# Fitting a nanobody to a bacterial SCP2 domain

How can a binder cover greasy side chains while giving the amides beside them something to hydrogen-bond with? That is the problem at this largely helical site on a bacterial SCP2 domain-containing protein, where methionine, leucine and isoleucine lie near asparagine and glutamine. However believable, the structures and outcomes here are computed, not measured.

Target sequence: MYENAKQVFEEKIATKIKTDPSKAKAIGALVVFHITGAQQGDWTLDCSKEPAILAEGGTEGAKVEVTMSEEDFVKLANGGLNPQMAFLGGKLKVKGDMGLAIKLGQILT

Starting nanobody: QVQLQESGGGLVQAGGSLRLSCAASGSTSRIKVMGWYRQAPGKQRELVAVIEDGKAAYADSVKGRFTISRDNAKNTVYLQMDSLRPEDTAVYYCNALVRNGGWDEYWGQGTQVTVSS

The predicted pose of the binder on its target:
């Protein structure tokens, strides 16, 4: 379904925060995504705002930083990888507030 | 809606074993993933084990000592905990994920496991 990380952010995640804002509100904090691989790049999801703001590019001071290869990130978004298996298998790496990272999974999937 | 009920917690000596059970009820046919988390006093809740389609994964701290299994006919997940250590003391929570476009997440109330030296 989705082919790359940009589509996941701009279509799936952007739609989720618009149609179900309660999940972003529950996070209530700044999140940075580090997507690795051929089209590596950072993305920022600022859940401290209402509505939450999604932007290409990284920032400092995030409560949660998530690192994932683009291939695994796309697979996660397409339902081919669940976030708990990704985390225990080392495909999804988290720095910062782990409680917020658990809640973030409801937006990514 | 899915409801989860944990059982099997208690007090056990270091080196001993316990088996936790988590029975799911309600709209259980769509439960795709089940797992166990734990939370020790003063610590964040951590994922311990997860099972999906017969495939299990474990946190490094419990590998080789804990085994997750699922009985789909009974909608029950088990956590066999062997070679228990005092640091395994925590409230253990059952978790279920339902695939419904995204993932709907359900939690149990928790069961206390206390490991004495």
């Amino acid at each position: 379904m989705y082919e790359n990380a940009k589509q996941v952010f701009e279509e799936k995640i952007a739609t989720k925060i618009k149609t179900d804002p309660s999940k972003a509100k529950a996070i209530g904090a700044l999140v940075v995504f580090h997507i690795t691989g051929a089209q590596q790049g950072d993305w920022t999801l600022d859940c401290s705002k209402e509505p939450a703001i999604l932007a290409e590019g990284g920032t400092e001071g995030a409560k949660v930083e998530v690192t994932m290869s683009e291939e695994d990130f796309v697979k996660l978004a397409n339902g081919g990888l669940n976030p708990q298996m990704a985390f225990l298998g080392g495909k999804l790496k988290v720095k910062g507030d782990m409680g917020l990272a658990i809640k973030l999974g409801q937006i990514l999937t | 809606q899915v409801q989860l009920q944990e059982s099997g917690g208690g007090l056990v000596q270091a080196g001993g074993s316990l088996r936790l059970s988590c029975a799911a009820s309600g709209s259980t046919s769509r439960i795709k993933v089940m797992g166990w988390y734990r939370q020790a006093p003063g610590k964040q809740r951590e994922l311990v084990a997860v099972i999906e389609d017969g495939k299990a994964a474990y946190a490094d701290s419990v590998k080789g000592r804990f085994t997750i299994s699922r009985d789909n006919a009974k909608n029950t997940v088990y956590l066999q905990m062997d070679s228990l250590r005092p640091e395994d003391t925590a409230v253990y929570y059952c978790n279920a994920l339902v695939r419904n476009g995204g993932w709907d997440e359900y939690w149990g109330q928790g069961t206390q496991v206390t490991v004495s030296s």

Numbering is sequential along each chain, not by an antibody scheme. Initially, binder Y37 and N95 hydrogen-bond to target Q84, binder E52 bonds to target N82, and binder L47, V50 and A57 cover target L88. Each variant is compared with its parent, the best design so far.

## 1. Positions 33 and 99

Q: What follows from V to L at position 33 in CDR1 and R to H at position 99 in CDR3?

A: The variant is expected to be a weaker binder, so the parent stays. Binder V33 rests against target N82, while binder R99 grazes target N78, G79 and T109. The variant cannot be placed reliably. Leucine may crowd the interface, but either edit could be responsible.

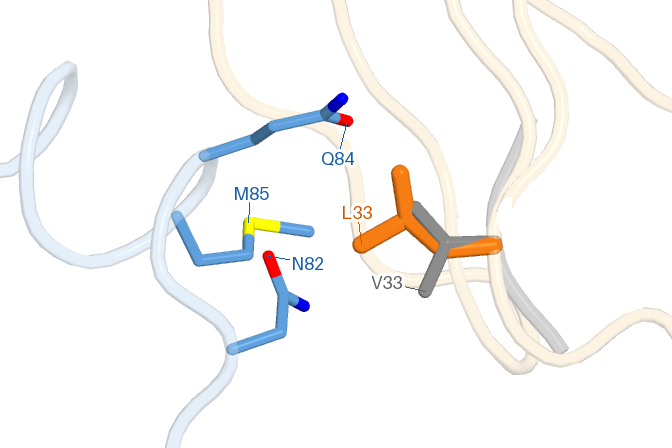
V to L at position 33, overlaid on the parent's pose, with the old side chain gray, the new orange, and target N82, Q84 and M85 blue. In every panel, a dashed line is a polar contact in that particular model; the text follows the consensus of the predictions, so the two can differ.

## 2. Positions 28, 58, 97 and 104

Q: What comes of combining T to S at position 28 (CDR1), Y to F at position 58 (CDR2), L to N at position 97 and D to P at position 104 (both CDR3)?

A: A stronger binder is expected, and all four edits carry forward. Binder P104 meets target Q84, whereas aspartate had no lasting contact, and binder N97 gives up leucine's contact with that glutamine. Binder W103 gains target I102 and G105, although binder E52 and N95 lose their hydrogen bonds. Contacts at positions 28 and 58 are unchanged. Proline may brace CDR3, but its contribution is not isolated.

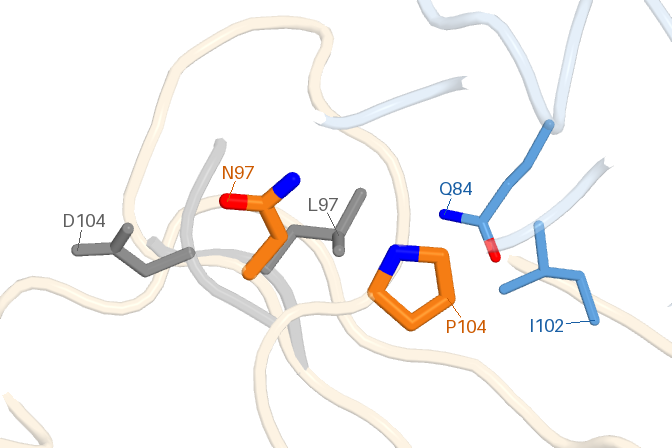
D to P at position 104 and L to N at position 97 near target Q84 and I102, with the old binder overlaid on the new pose.

## 3. Position 52

Q: How does E to D at position 52, in CDR2, fare?

A: Predicted binding is about the same, and the parent stays. The shorter acid hydrogen-bonds to target N82, where glutamate only brushes target N82 and M85. The bond may simply replace one with water.

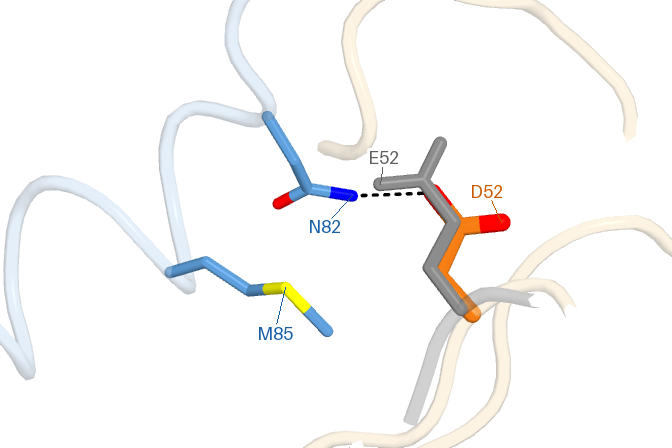
E to D at position 52 beside target N82 and M85.

## 4. Position 58

Q: What does F to Y at position 58, restoring a CDR2 hydroxyl, do?

A: This variant is expected to be a comparable binder and is not kept. Either ring only skims target L88, suggesting that the hydroxyl mattered little in variant 2.

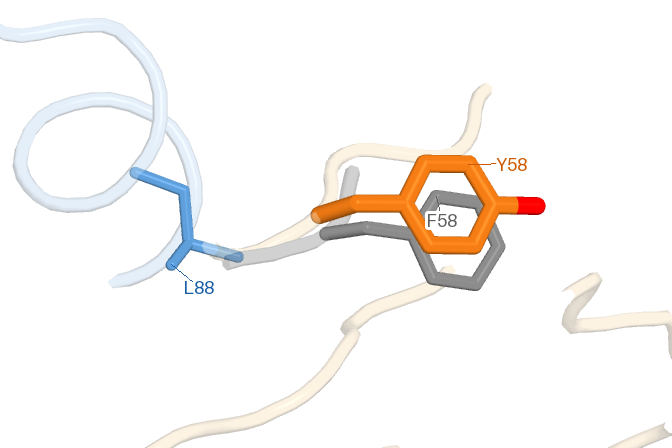
F to Y at position 58 beside target L88.

## 5. Positions 51 and 95

Q: What about I to T at position 51 in CDR2 with N to V at position 95 in CDR3?

A: The pair is expected to give a weaker binder and is dropped. Light contacts vanish between binder I51 and target M85, and between binder N95 and target Q84. Valine also lacks an amide to offer that glutamine, but such faint contacts do not settle the cause.

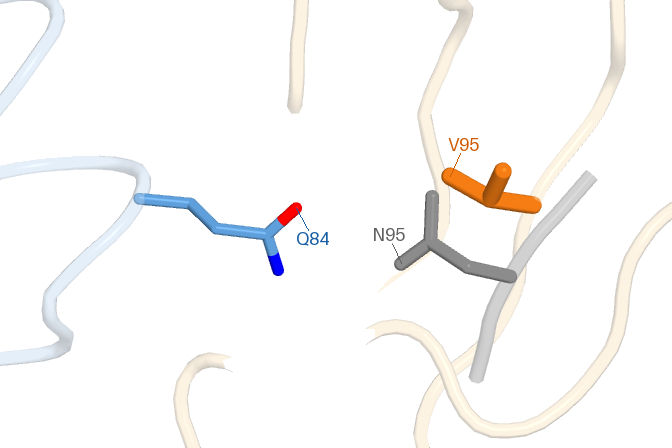
N to V at position 95 near target Q84.

## 6. Positions 95 and 102

Q: Within CDR3, what is the effect of N to S at position 95 and G to K at position 102?

A: Expected binding is essentially unchanged, so neither is kept. Binder S95 remains marginally in touch with target Q84. Unlike the loosely engaged glycine, binder K102 presses against target T109 and bonds to its backbone, but it also approaches target K16. Repulsion between the lysines may cancel the gain.

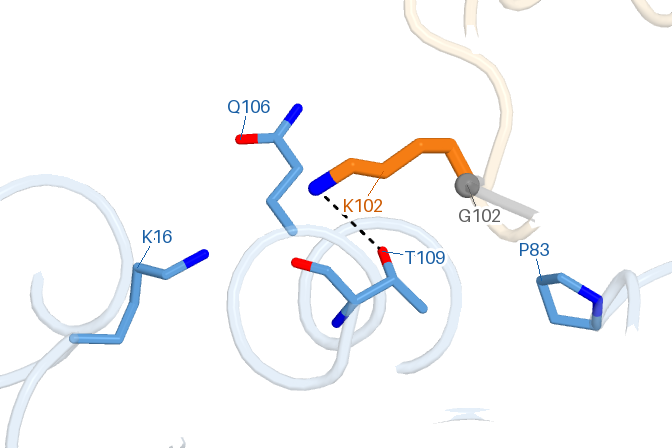
G to K at position 102 with target K16, P83, Q106 and T109.

## 7. Position 101

Q: How does G to R at position 101, in CDR3, compare?

A: A similar binder is expected, and the parent stays. Glycine grazes target P83 and T109, while arginine hydrogen-bonds to target T109. That is a backbone bond, so the long charged side chain may add little.

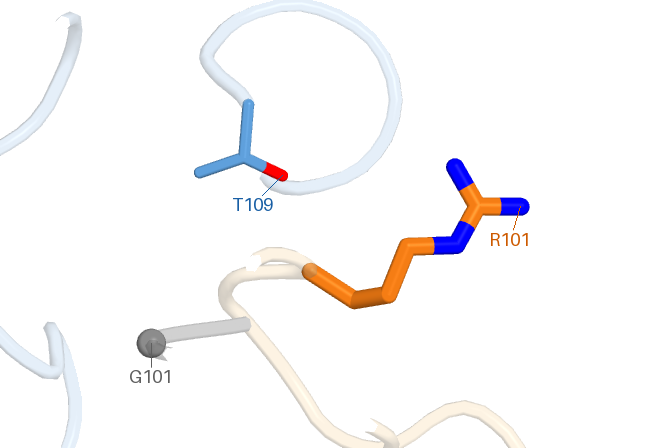
G to R at position 101 near target T109, with the old binder overlaid on the new pose.

## 8. Position 33

Q: What happens with V to T at position 33, in CDR1?

A: The variant is expected to be a stronger binder and becomes the parent. Both side chains only brush target N82 and Q84, but binder E52 regains its hydrogen bond to target N82. Threonine keeps valine's branched shape while exchanging a methyl for a hydroxyl, which plausibly suits these amides.

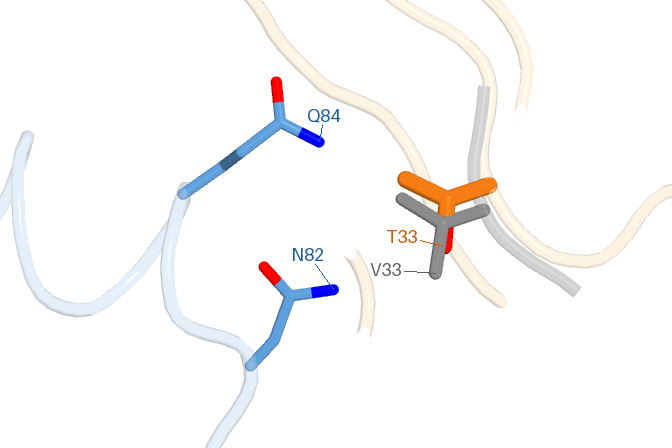
V to T at position 33 beside target N82 and Q84.

## 9. Positions 28, 58, 97 and 104

Q: What if the loops revert through S to T at position 28, F to Y at position 58, N to L at position 97 and P to D at position 104?

A: A far weaker binder is expected, and the parent stands. Binder L97 recovers contact with target Q84, but binder D104 loses proline's hold on target Q84 and I102. Binder G102 also loses a backbone bond to target Q84, and binder W103 leaves target G105. The CDR3 edits seem the likeliest cause.

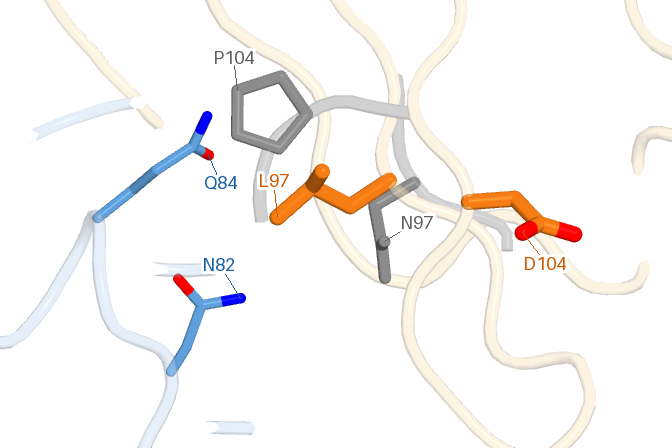
P to D at position 104 and N to L at position 97 near target N82 and Q84, with the old binder overlaid on the new pose.

## 10. Positions 51, 57, 101 and 103

Q: What results from I to Y at position 51 and A to W at position 57 in CDR2, plus G to W at position 101 and W to N at position 103 in CDR3?

A: This is expected to be a much weaker binder and is discarded. In the parent, binder A57 sits against target L88, and binder W103 spans target P83, G105, L108 and T109. No dependable arrangement emerges for the variant, so added bulk and the lost ring are only possible explanations.

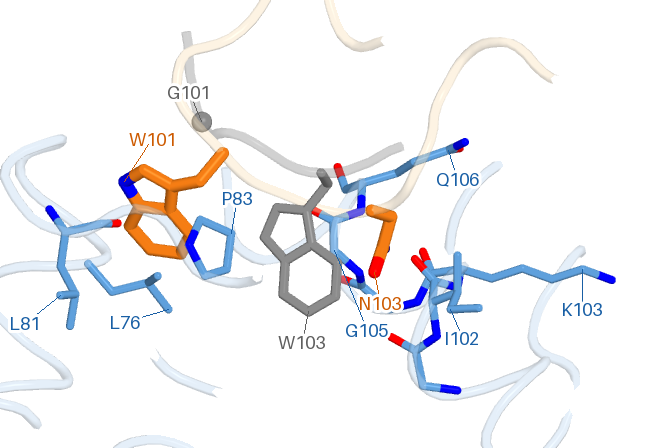
G to W at position 101 and W to N at position 103, overlaid on the parent's pose near target L81, P83, I102 and G105.

## 11. Positions 102 and 103

Q: How does the design respond to G to P at position 102 and W to Y at position 103, both in CDR3?

A: Together they are expected to make a stronger binder, and both carry forward. Binder P102 trades glycine's backbone bond to target Q84 for packing against target Q106. Binder Y103 keeps tryptophan's contact with target P83 and T109, covers target N82 and Q84, and makes backbone bonds with target Q106 and T109. Binder N95 and N97 now bond to target Q84, suggesting that the loop has resettled, though some contacts elsewhere are lost.

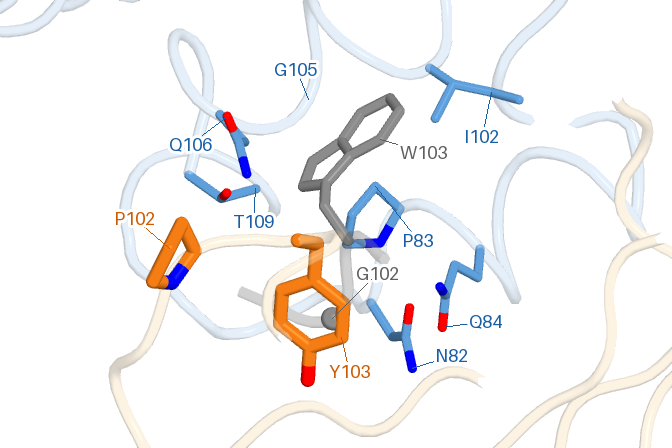
W to Y at position 103 and G to P at position 102 with target N82, P83, Q84, Q106 and T109.

## 12. Positions 33 and 57

Q: What follows from T to R at position 33 in CDR1 and A to G at position 57 in CDR2?

A: The expectation is a far weaker binder, so neither is kept. The variant has no trustworthy placement. Arginine may be too long for threonine's spot near target N82 and Q84, while glycine removes the methyl that meets target L88.

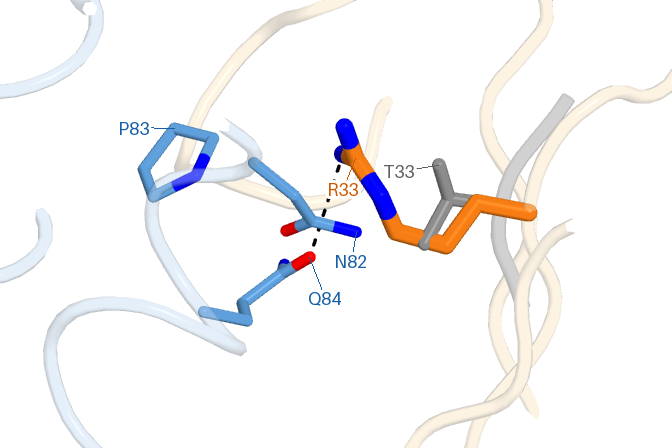
T to R at position 33 near target N82, P83 and Q84.

## 13. Positions 52 and 99

Q: What about E to D at position 52 in CDR2 with R to E at position 99 in CDR3?

A: Predicted binding stays level, and the parent remains. Binder D52 loses glutamate's bond to target N82, and binder N97 its bond to target Q84. New contact between binder A57 and target M85 may compensate. Binder position 99 has no persistent partner with either charge.

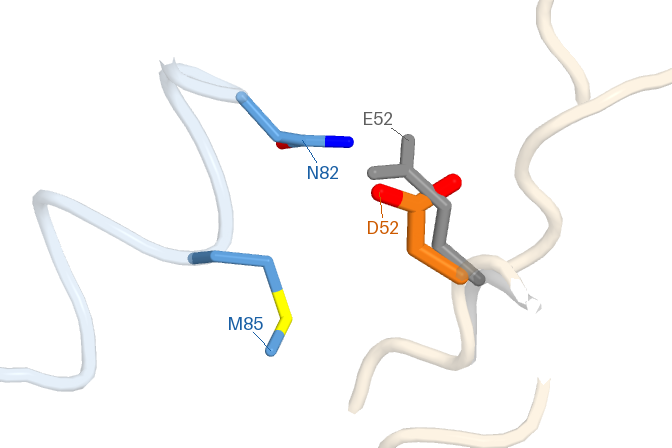
E to D at position 52 with target N82 and M85.

## 14. Position 105

Q: How does E to L at position 105, in CDR3, fare?

A: The variant is expected to be an equivalent binder and is set aside. Acid and hydrocarbon alike only graze target Q106, so charge here appears unimportant in this parent.

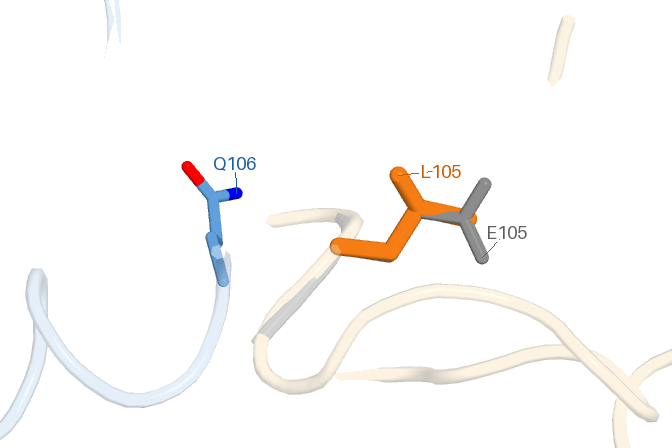
E to L at position 105 beside target Q106.

## 15. Positions 58 and 103

Q: What is the effect of F to A at position 58 in CDR2 and Y to F at position 103 in CDR3?

A: A much weaker binder is expected, and the parent stays. Binder F103 retains target P83 and Q84 but loses tyrosine's packing with target N82 and T109 and its backbone bonds. Binder N95 also stops bonding to target Q84. The hydroxyl may help seat the loop. However, although binder A58 still skims target L88, losing that ring could matter too.

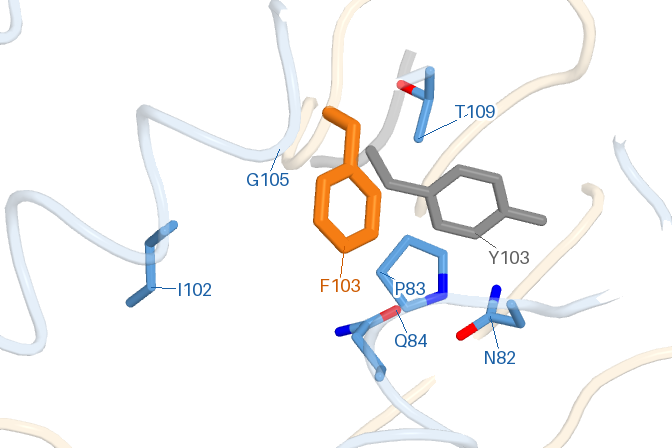
Y to F at position 103 with target N82, P83, Q84 and T109.

## 16. Positions 34 and 52

Q: What comes of M to W at position 34 in CDR1 with E to D at position 52 in CDR2?

A: The variant is expected to be a stronger binder, and both edits are kept. Binder D52 lies against target N82 and M85 without glutamate's hydrogen bond. Binder Y103 now bonds to target N82 while releasing target Q84, and binder V50 and A57 gain target L88 and M85, respectively. Neither residue at position 34 engages the target steadily. Since aspartate brings no gain in variants 3 and 13, tryptophan may act indirectly, but it is never tested alone.

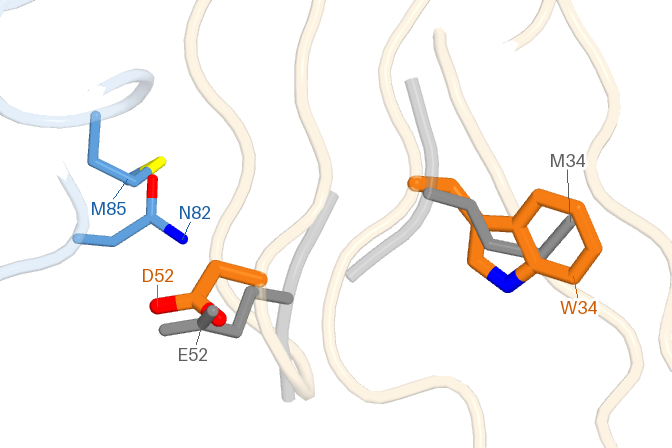
E to D at position 52 and M to W at position 34, with target N82 and M85.

## What this target wants

Variant 16 is the overall best, confidently modelled and expected to be a far stronger binder than the start. It carries the new binder residues S28, T33, W34, D52, F58, N97, P102, Y103 and P104.

Final sequence: QVQLQESGGGLVQAGGSLRLSCAASGSSSRIKTWGWYRQAPGKQRELVAVIDDGKAAFADSVKGRFTISRDNAKNTVYLQMDSLRPEDTAVYYCNANVRNGPYPEYWGQGTQVTVSS

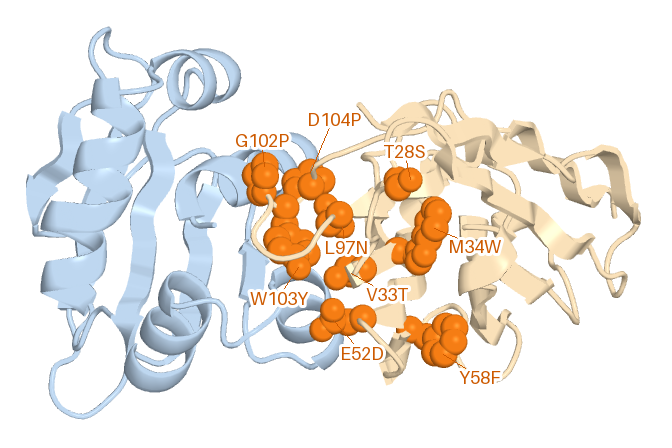
The whole final complex, with the target pale blue, the binder pale orange and side chains that differ from the start as orange spheres.

The predictions favor polar partners for the target's amides: binder Y37, N95 and N97 around target Q84, and a compact T33 with Y103 at target N82. Beside them, they favor modest nonpolar side chains, binder L47, V50 and A57, over the patch formed by target M85, F87 and L88. In CDR3 they favor Y103 flanked by prolines, with backbone bonds to target Q106 and T109. Either acid serves at binder position 52.

The predictions disfavor variants that enlarge binder position 33, put asparagine or phenylalanine at 103, replace I51 or A57, or restore L97 and D104. Each of those warnings comes from combined edits, so none is pinned on a single residue.